# Designing a minibinder for a DUF1579 domain-containing protein

The target is a DUF1579 domain-containing protein from unclassified Acidobacteriota.

Target sequence: MFSVQSLVILAIFWGQFPASGAAEARAHSWFGTWKLNPAKSTANPDSQVKRTTVKIEPWGEGLKVVYDMVGVRGGVTHMEWTGKFDGMDYPVQGVDFVLTHAYRRTGDRSYEITVKVDGSLAATASVVISPDGRTLTSVTTERNPQGRTLQTTSVYEKQ

Starting binder sequence: MSLGFIFNKFEKALESGDKDALRKALKMWYQMTSYEPDFDVDDLDDEELEEFLEEMEEEYERYLS

Predicted complex (target, then binder):
């Protein structure tokens, strides 16, 4: 006959696997569909863009990132990136110039993107997912023509 | 989203007077901002091209502020 201690051990084991197994299968907190929140982001006075959505999903041993932007005149920009967290340059599809992103994981809820245009460094972005998994914040660092460091913040909400 | 690399290309093209580089930079801007022009950038005359580039620079300057 099992002791009370044996039942406690089994309960602890069950408690270590949350009932929301879908949340654990999405333990990489950046997976999901993310919509730009302009009110929390660096102001972009360009009235041409109404909505930006980023979808991040598992893809083989890596990930696929799909960007959809909708302009006020009905224009659509659709970009796709497929690659790995290996620091290697992979092409962004959907634009008429050479654009590459390289992803490197920096923590359990964070990673860095190196952006190159025509093989030259254009920007780096530091991405952090909030502890509750509901907010993705990207801080992009680039230089303007005067050599000043510029930082912009893009805050996305999980859909 | 980084747009600064486009602004750098615009400034370089403006300093050199390279009209092909200006048109390319304008096309990149339209792609990255989802602007759907009802015209062909390659058909813009010099006055039209300069007007659109001025609008882009004003937009970016507001972004920097």

All structures and binding outcomes here are computed predictions, not measurements.

## 1. M32E

The first candidate puts glutamate in place of binder M32, a helix 2 residue resting against target M79 and F97. Predicted binding is far weaker, and the starting design remains the current lead.

The candidate cannot be placed reliably on the target, so its contacts are unknown. The likely problem is the cost of stripping water from a negative charge to bury it among hydrophobic side chains.

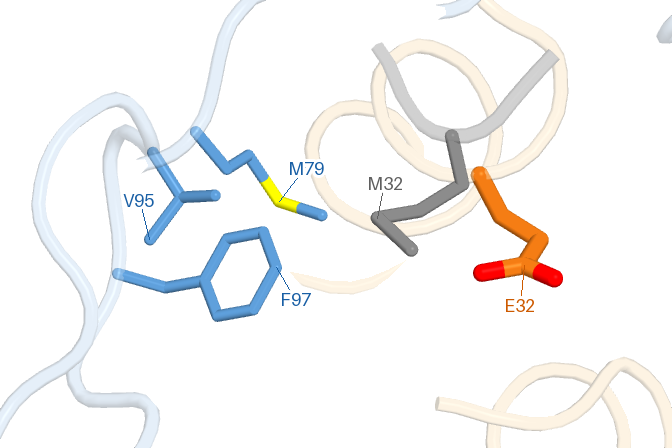
M32E near target M79, V95 and F97, with the old side chain in gray, the new one in orange and target residues in blue. The close-ups each come from a single predicted structure, whose polar contacts are dashed; only those that persist from model to model count as bonds in the text.

## 2. E59D

Binder E59, in helix 3, lies against target P45, and aspartate shortens it by one methylene group. The prediction is essentially unchanged, and E59 stays.

D59 has no consistent partner, which suggests that the contact with P45 contributes little.

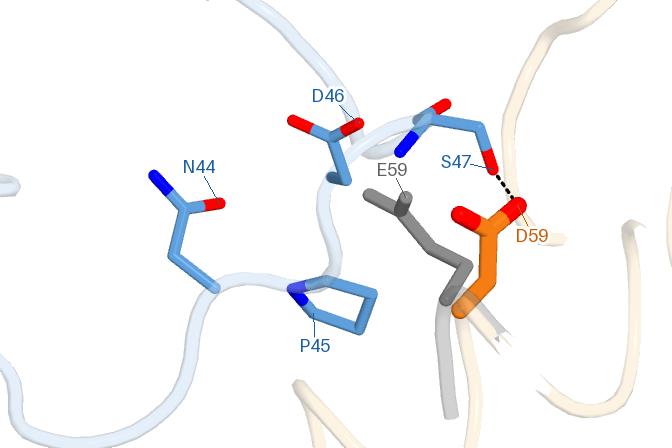
E59D beside target N44, P45, D46 and S47.

## 3. S34A

The binder's loop residue S34 touches target M69 and hydrogen bonds to its backbone and to target T77. Alanine removes the hydroxyl. The candidate comes out ahead in the prediction and becomes the current lead.

A34 nestles against target M69, V70 and V76, although both hydrogen bonds disappear and binder M32 loses contact with target M79. A small nonpolar group probably suits these hydrophobic neighbors better than a hydroxyl does.

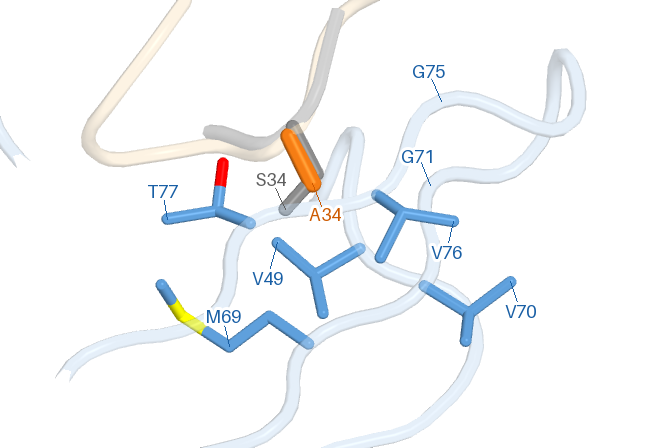
S34A among target M69, V70, V76 and T77.

## 4. M28F

In helix 2, binder M28 contacts target F97. Substituting phenylalanine is predicted to weaken binding, so methionine is retained.

F28 still meets F97, but binder F5 loses its own contact with that ring, and binder Y63 leaves target P45. The rigid aromatic group may crowd a space that flexible methionine can share.

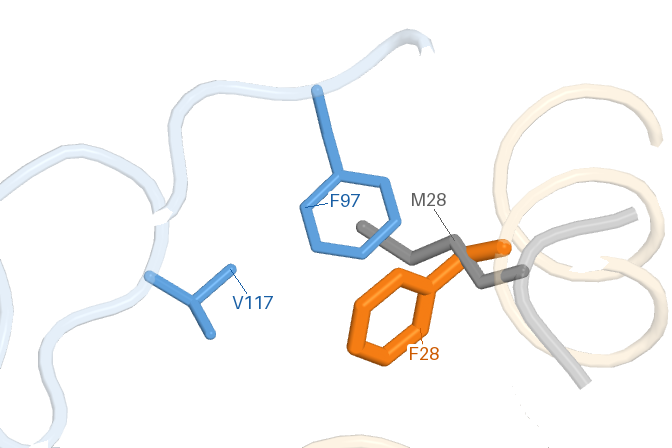
M28F with target F97 and V117.

## 5. F5N/Y35K

This candidate replaces two aromatic binder residues: F5 in helix 1, which touches target F97, V117 and A122, and loop residue Y35, which lies against target R73. It underperforms in silico and is set aside.

N5 keeps V117 and A122 but loses F97, while K35 touches target Q48 and brings a positive charge near R73. Reduced hydrophobic burial and charge repulsion are both plausible causes, and the pair does not separate them.

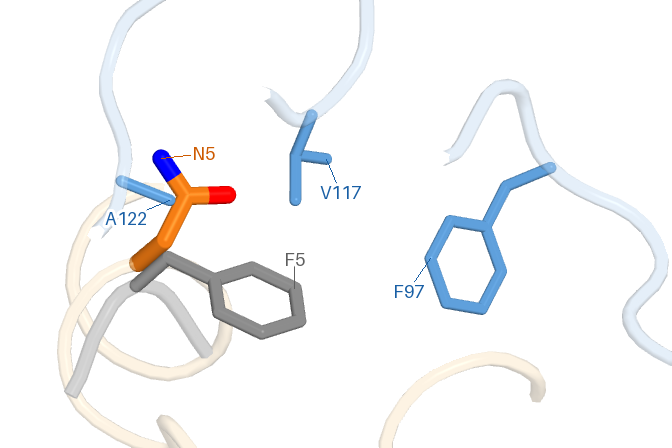
F5N facing target F97, V117 and A122.

## 6. G4K

Binder G4, in helix 1, hydrogen bonds through its backbone to target E142. With lysine here, the candidate comes out behind in the prediction, and glycine stays.

K4 keeps that bond and adds packing against target E142 and L150. Elsewhere, gains include a salt bridge from binder K24 to target D118, while binder Y63 loses target P45. These contacts do not readily explain the result.

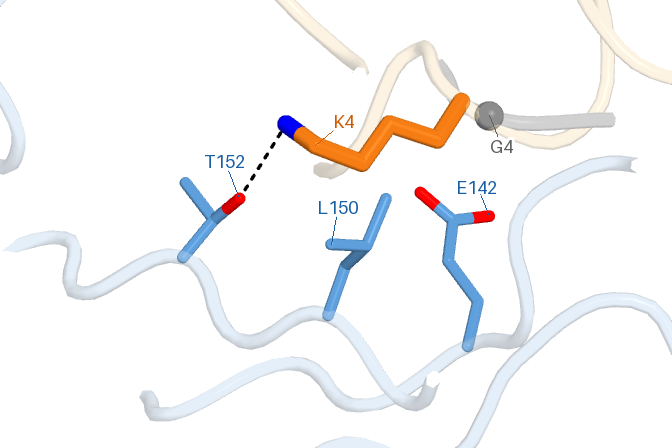
G4K near target E142, L150 and T152.

## 7. E36N

The binder's loop residue E36 only grazes target R73 and G75. Asparagine is shorter and uncharged. Predicted binding is stronger, and E36N joins S34A in the current lead.

N36 sits against G75 and hydrogen bonds to the backbone of target V76. Binder M32 regains target M79 and binder E55 forms a salt bridge with R73, although binder Y63 loses target P45. The amide, which can donate as well as accept hydrogen bonds, probably matches this strand better than a carboxylate.

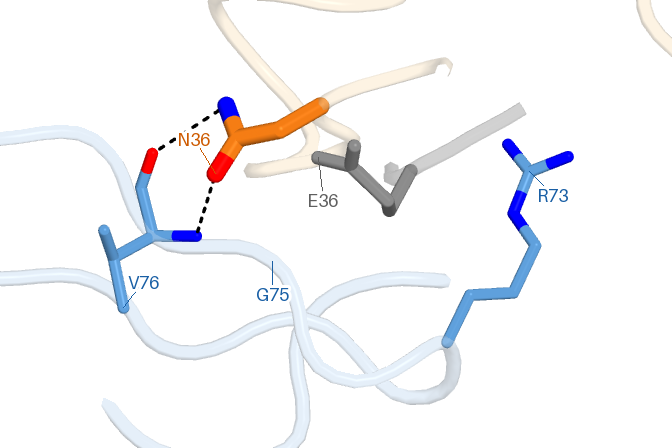
E36N alongside target R73, G75 and V76.

## 8. W29F

Binder W29, in helix 2, leans on target Q48 in the current lead. The smaller phenylalanine underperforms in silico and is not adopted.

F29 hardly reaches Q48, and binder N36 loses its hydrogen bond to target V76. Tryptophan's bulk may both supply contact and support the nearby loop.

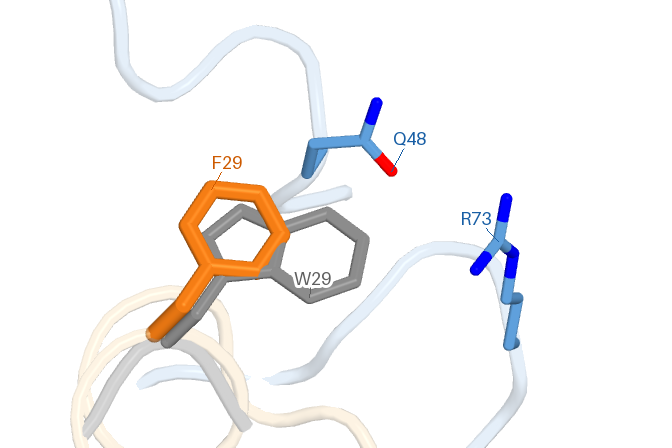
W29F with target Q48 and R73.

## 9. N8T/A34G

Binder N8, in helix 1, touches target P145. Binder A34 contacts target M69, V70 and V76 and shares a backbone hydrogen bond with target G75. Changing them to threonine and glycine is predicted to weaken binding greatly, so neither substitution is kept.

T8 only brushes P145, and G34 has just marginal contacts. Losing the methyl group probably leaves a gap and loosens the loop, though N8T may share responsibility.

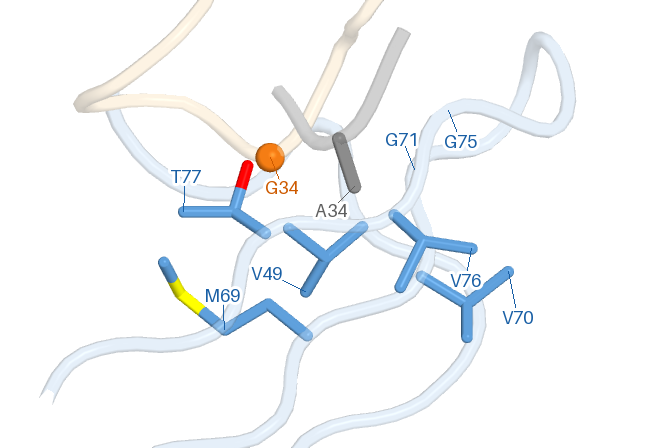
A34G among target M69, V70, G75 and V76.

## 10. Q31R/E59R

Binder Q31, in helix 2, packs against target V95 and D96 and hydrogen bonds to both the backbone and side chain of D96. Binder E59 sits near the like charge of target D46. With arginine at both positions, predicted binding is weaker, and the current lead stands.

R31 keeps a backbone bond to target T77 but trades D96 for the backbones of target H78 and G94. R59 bonds to the D46 backbone, and binder E55 loses its salt bridge with target R73. Giving up D96 may be costly, but neither substitution is tested alone.

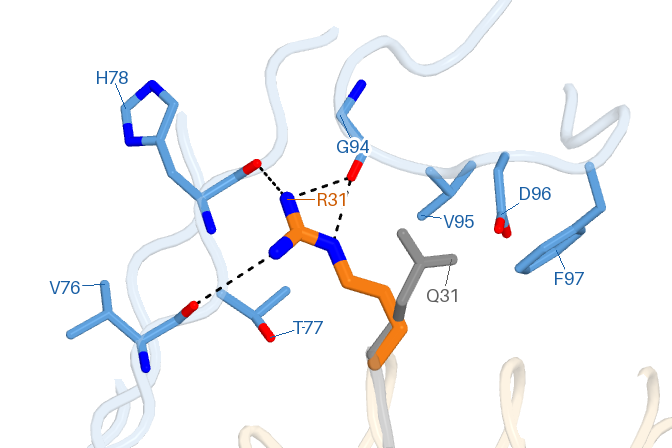
Q31R near target T77, H78, G94, V95 and D96.

## 11. Y63F

In helix 3, binder Y63 hydrogen bonds to target E142 and touches target L150. Phenylalanine lacks its hydroxyl. The candidate comes out about level in the prediction, and tyrosine remains.

F63 makes no persistent target contact, so the tyrosine's interactions appear dispensable in this design.

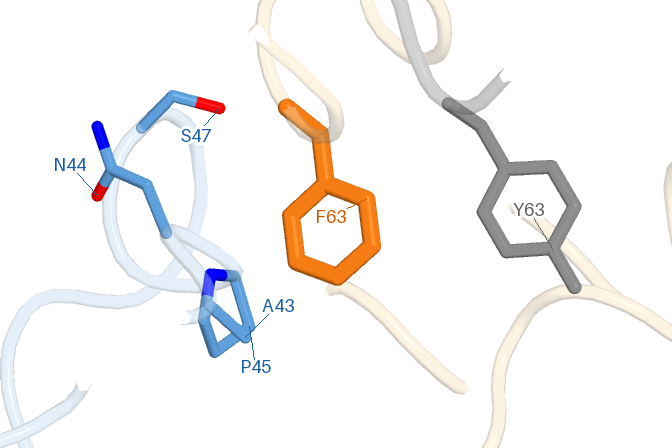
Y63F near target A43, N44, P45 and S47, with the old binder superimposed on the new pose.

## 12. N8S

Binder N8, which rests on target P145, is now shortened to serine. This candidate outperforms the current lead in silico and takes its place.

S8 scarcely meets P145, while binder L64 gains contact with target N144 and binder W29 loses target Q48. The benefit may be indirect, with a smaller side chain letting the helices settle differently against this target loop.

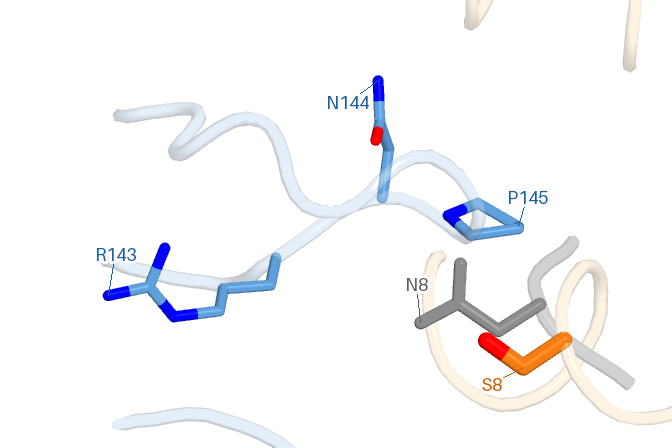
N8S beside target R143, N144 and P145.

## 13. S2I/Y60K

Binder S2, in the N-terminal loop, hydrogen bonds to target E142, and binder Y60, in helix 3, touches target P145. Substituting isoleucine and lysine is predicted to strengthen binding, and both are carried forward.

I2 packs against target F97 and A122, while K60 has no stable partner. The backbone of binder L3 now bonds to E142, and binder F7 and Y63 meet P145. Binder F5, K9 and Y63 lose their links to target F97, D118 and E142, respectively. Hydrophobic burial of I2 is a plausible explanation, but its effect cannot be separated from that of Y60K.

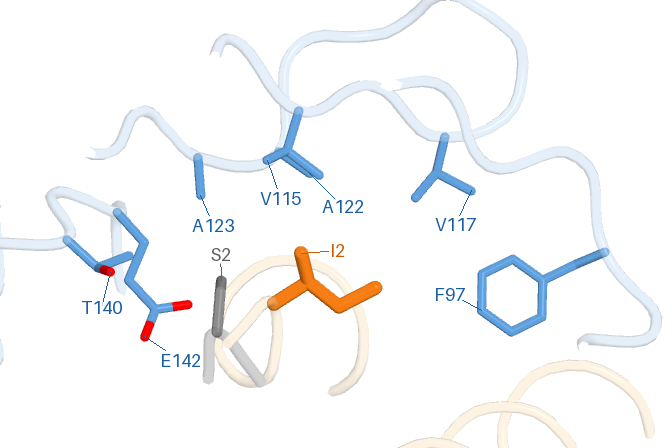
S2I with target F97, V117, A122 and E142.

## 14. F5I/Q31S/M32F

Three binder residues change together: F5, which touches target V117 and A122; Q31, which bonds to target D96 and T77; and M32, which contacts target M79 and F97. The candidate comes out behind in the prediction and is dropped.

I5 and F32 keep the old partners, and F32 adds target L99. S31 retains the backbone bond to T77 and touches F97 but loses D96, while binder I2 loses F97. As in candidate 10, the missing D96 bonds are a possible cause, though crowding by F32 could also matter.

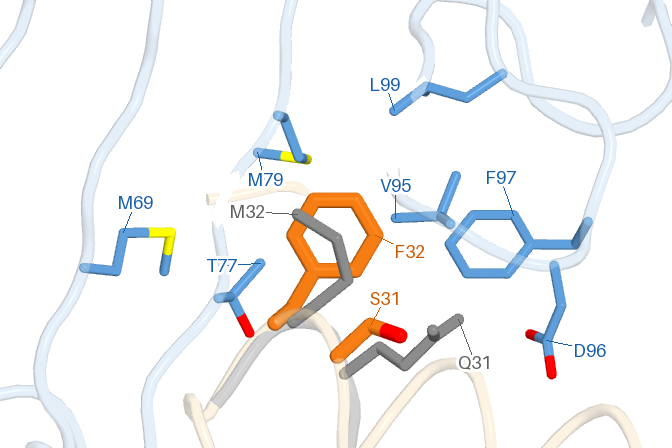
Q31S and M32F near target T77, M79, D96, F97 and L99.

## 15. F52R/E59M/R62K

All three substitutions lie in binder helix 3. F52 has no regular target contact, E59 skims target Q48, and R62 forms a salt bridge with target D46. Predicted binding is stronger, and the candidate becomes the current lead.

R52 also stays off the target, M59 packs against Q48, and K62 touches D46 without the salt bridge. Binder Y63 regains its bond to target E142. Removing a negative charge near D46 may help, although no single substitution can be credited.

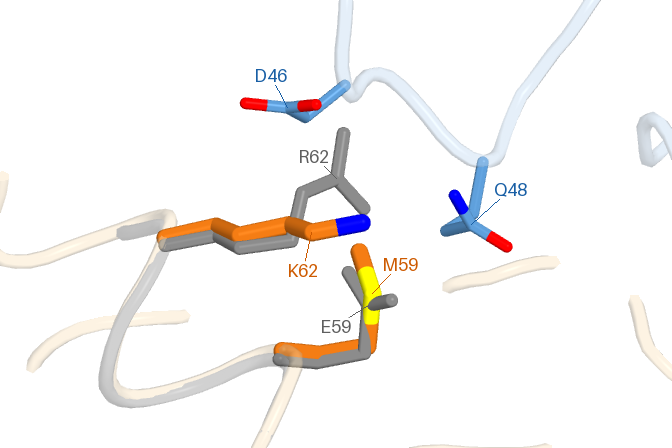
E59M and R62K beside target D46 and Q48.

## 16. S8H/A34L/K62R

Binder S8 lightly touches target N144 and P145, binder A34 fits against target M69, V70 and V76, and binder K62 meets target D46. All three side chains grow. The candidate falls far behind in the prediction, leaving the current lead in place.

H8 makes little contact, and R62 restores the salt bridge. L34 keeps M69 but exchanges the valines for target G71 and G75. Binder Q31 loses its bond to the target D96 side chain, and binder M32 loses target M79. Leucine may be too large and displace helix 2, though the other substitutions could contribute.

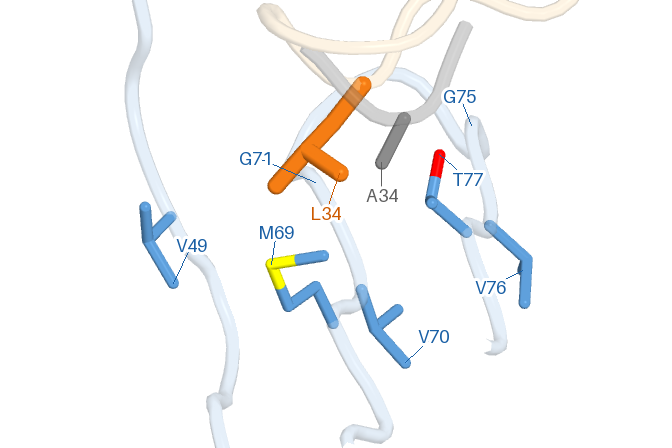
A34L among target M69, V70, G71, G75 and V76.

## 17. M59K

Binder M59, which lies against target Q48, becomes a positively charged lysine. Predicted binding is about the same, and methionine is kept.

K59 also packs against Q48, suggesting that either long, flexible side chain serves and that a positive charge adds little.

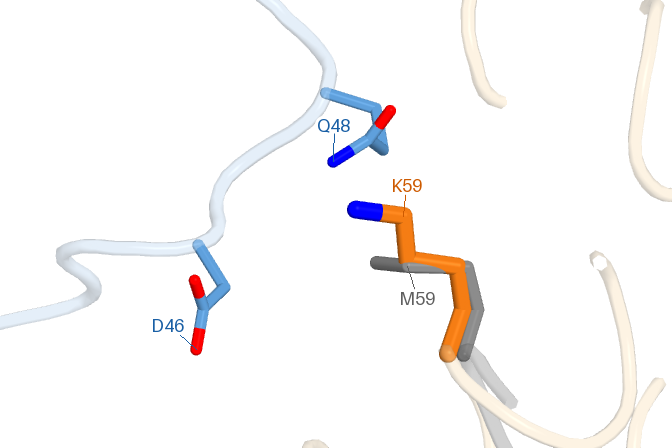
M59K with target D46 and Q48.

## What the predictions favor

The best design is candidate 15, which carries S2I/N8S/S34A/E36N/F52R/E59M/Y60K/R62K. Its predicted binding is far stronger than that of the starting design, and its interface is modelled with confidence.

Final binder sequence: MILGFIFSKFEKALESGDKDALRKALKMWYQMTAYNPDFDVDDLDDEELEERLEEMEEMKEKYLS

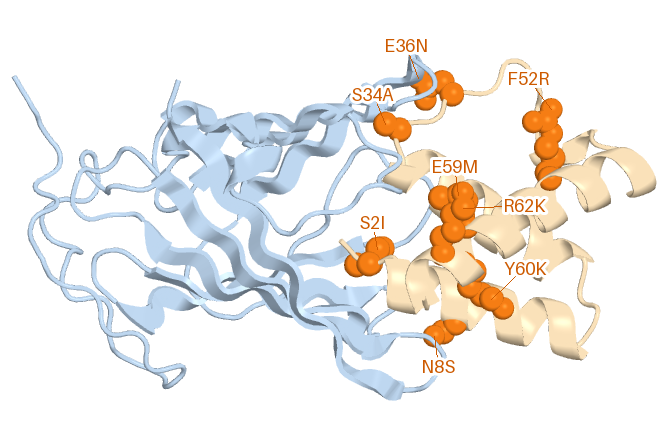
The final complex, with the target in pale blue, the binder in pale orange and side chains that differ from the start as orange spheres.

The predictions favor nonpolar coverage of target M79, F97, V117 and A122, supplied by binder I2, F5, M28 and M32. Next to this patch, they favor glutamine at binder position 31 to bond with target D96, alanine at 34 to fit against target M69, V70 and V76, and asparagine at 36 to reach the V76 backbone. Elsewhere on the binder, single substitutions support glycine at 4, serine at 8 and tryptophan at 29, whereas positions 59 and 63 are more tolerant.

The clearest thing to avoid is a negative charge at binder position 32, followed by phenylalanine at 28 or 29 and lysine at 4. Combined substitutions also argue, less directly, against glycine or leucine at 34, replacing Q31, and placing a positive charge beside target R73.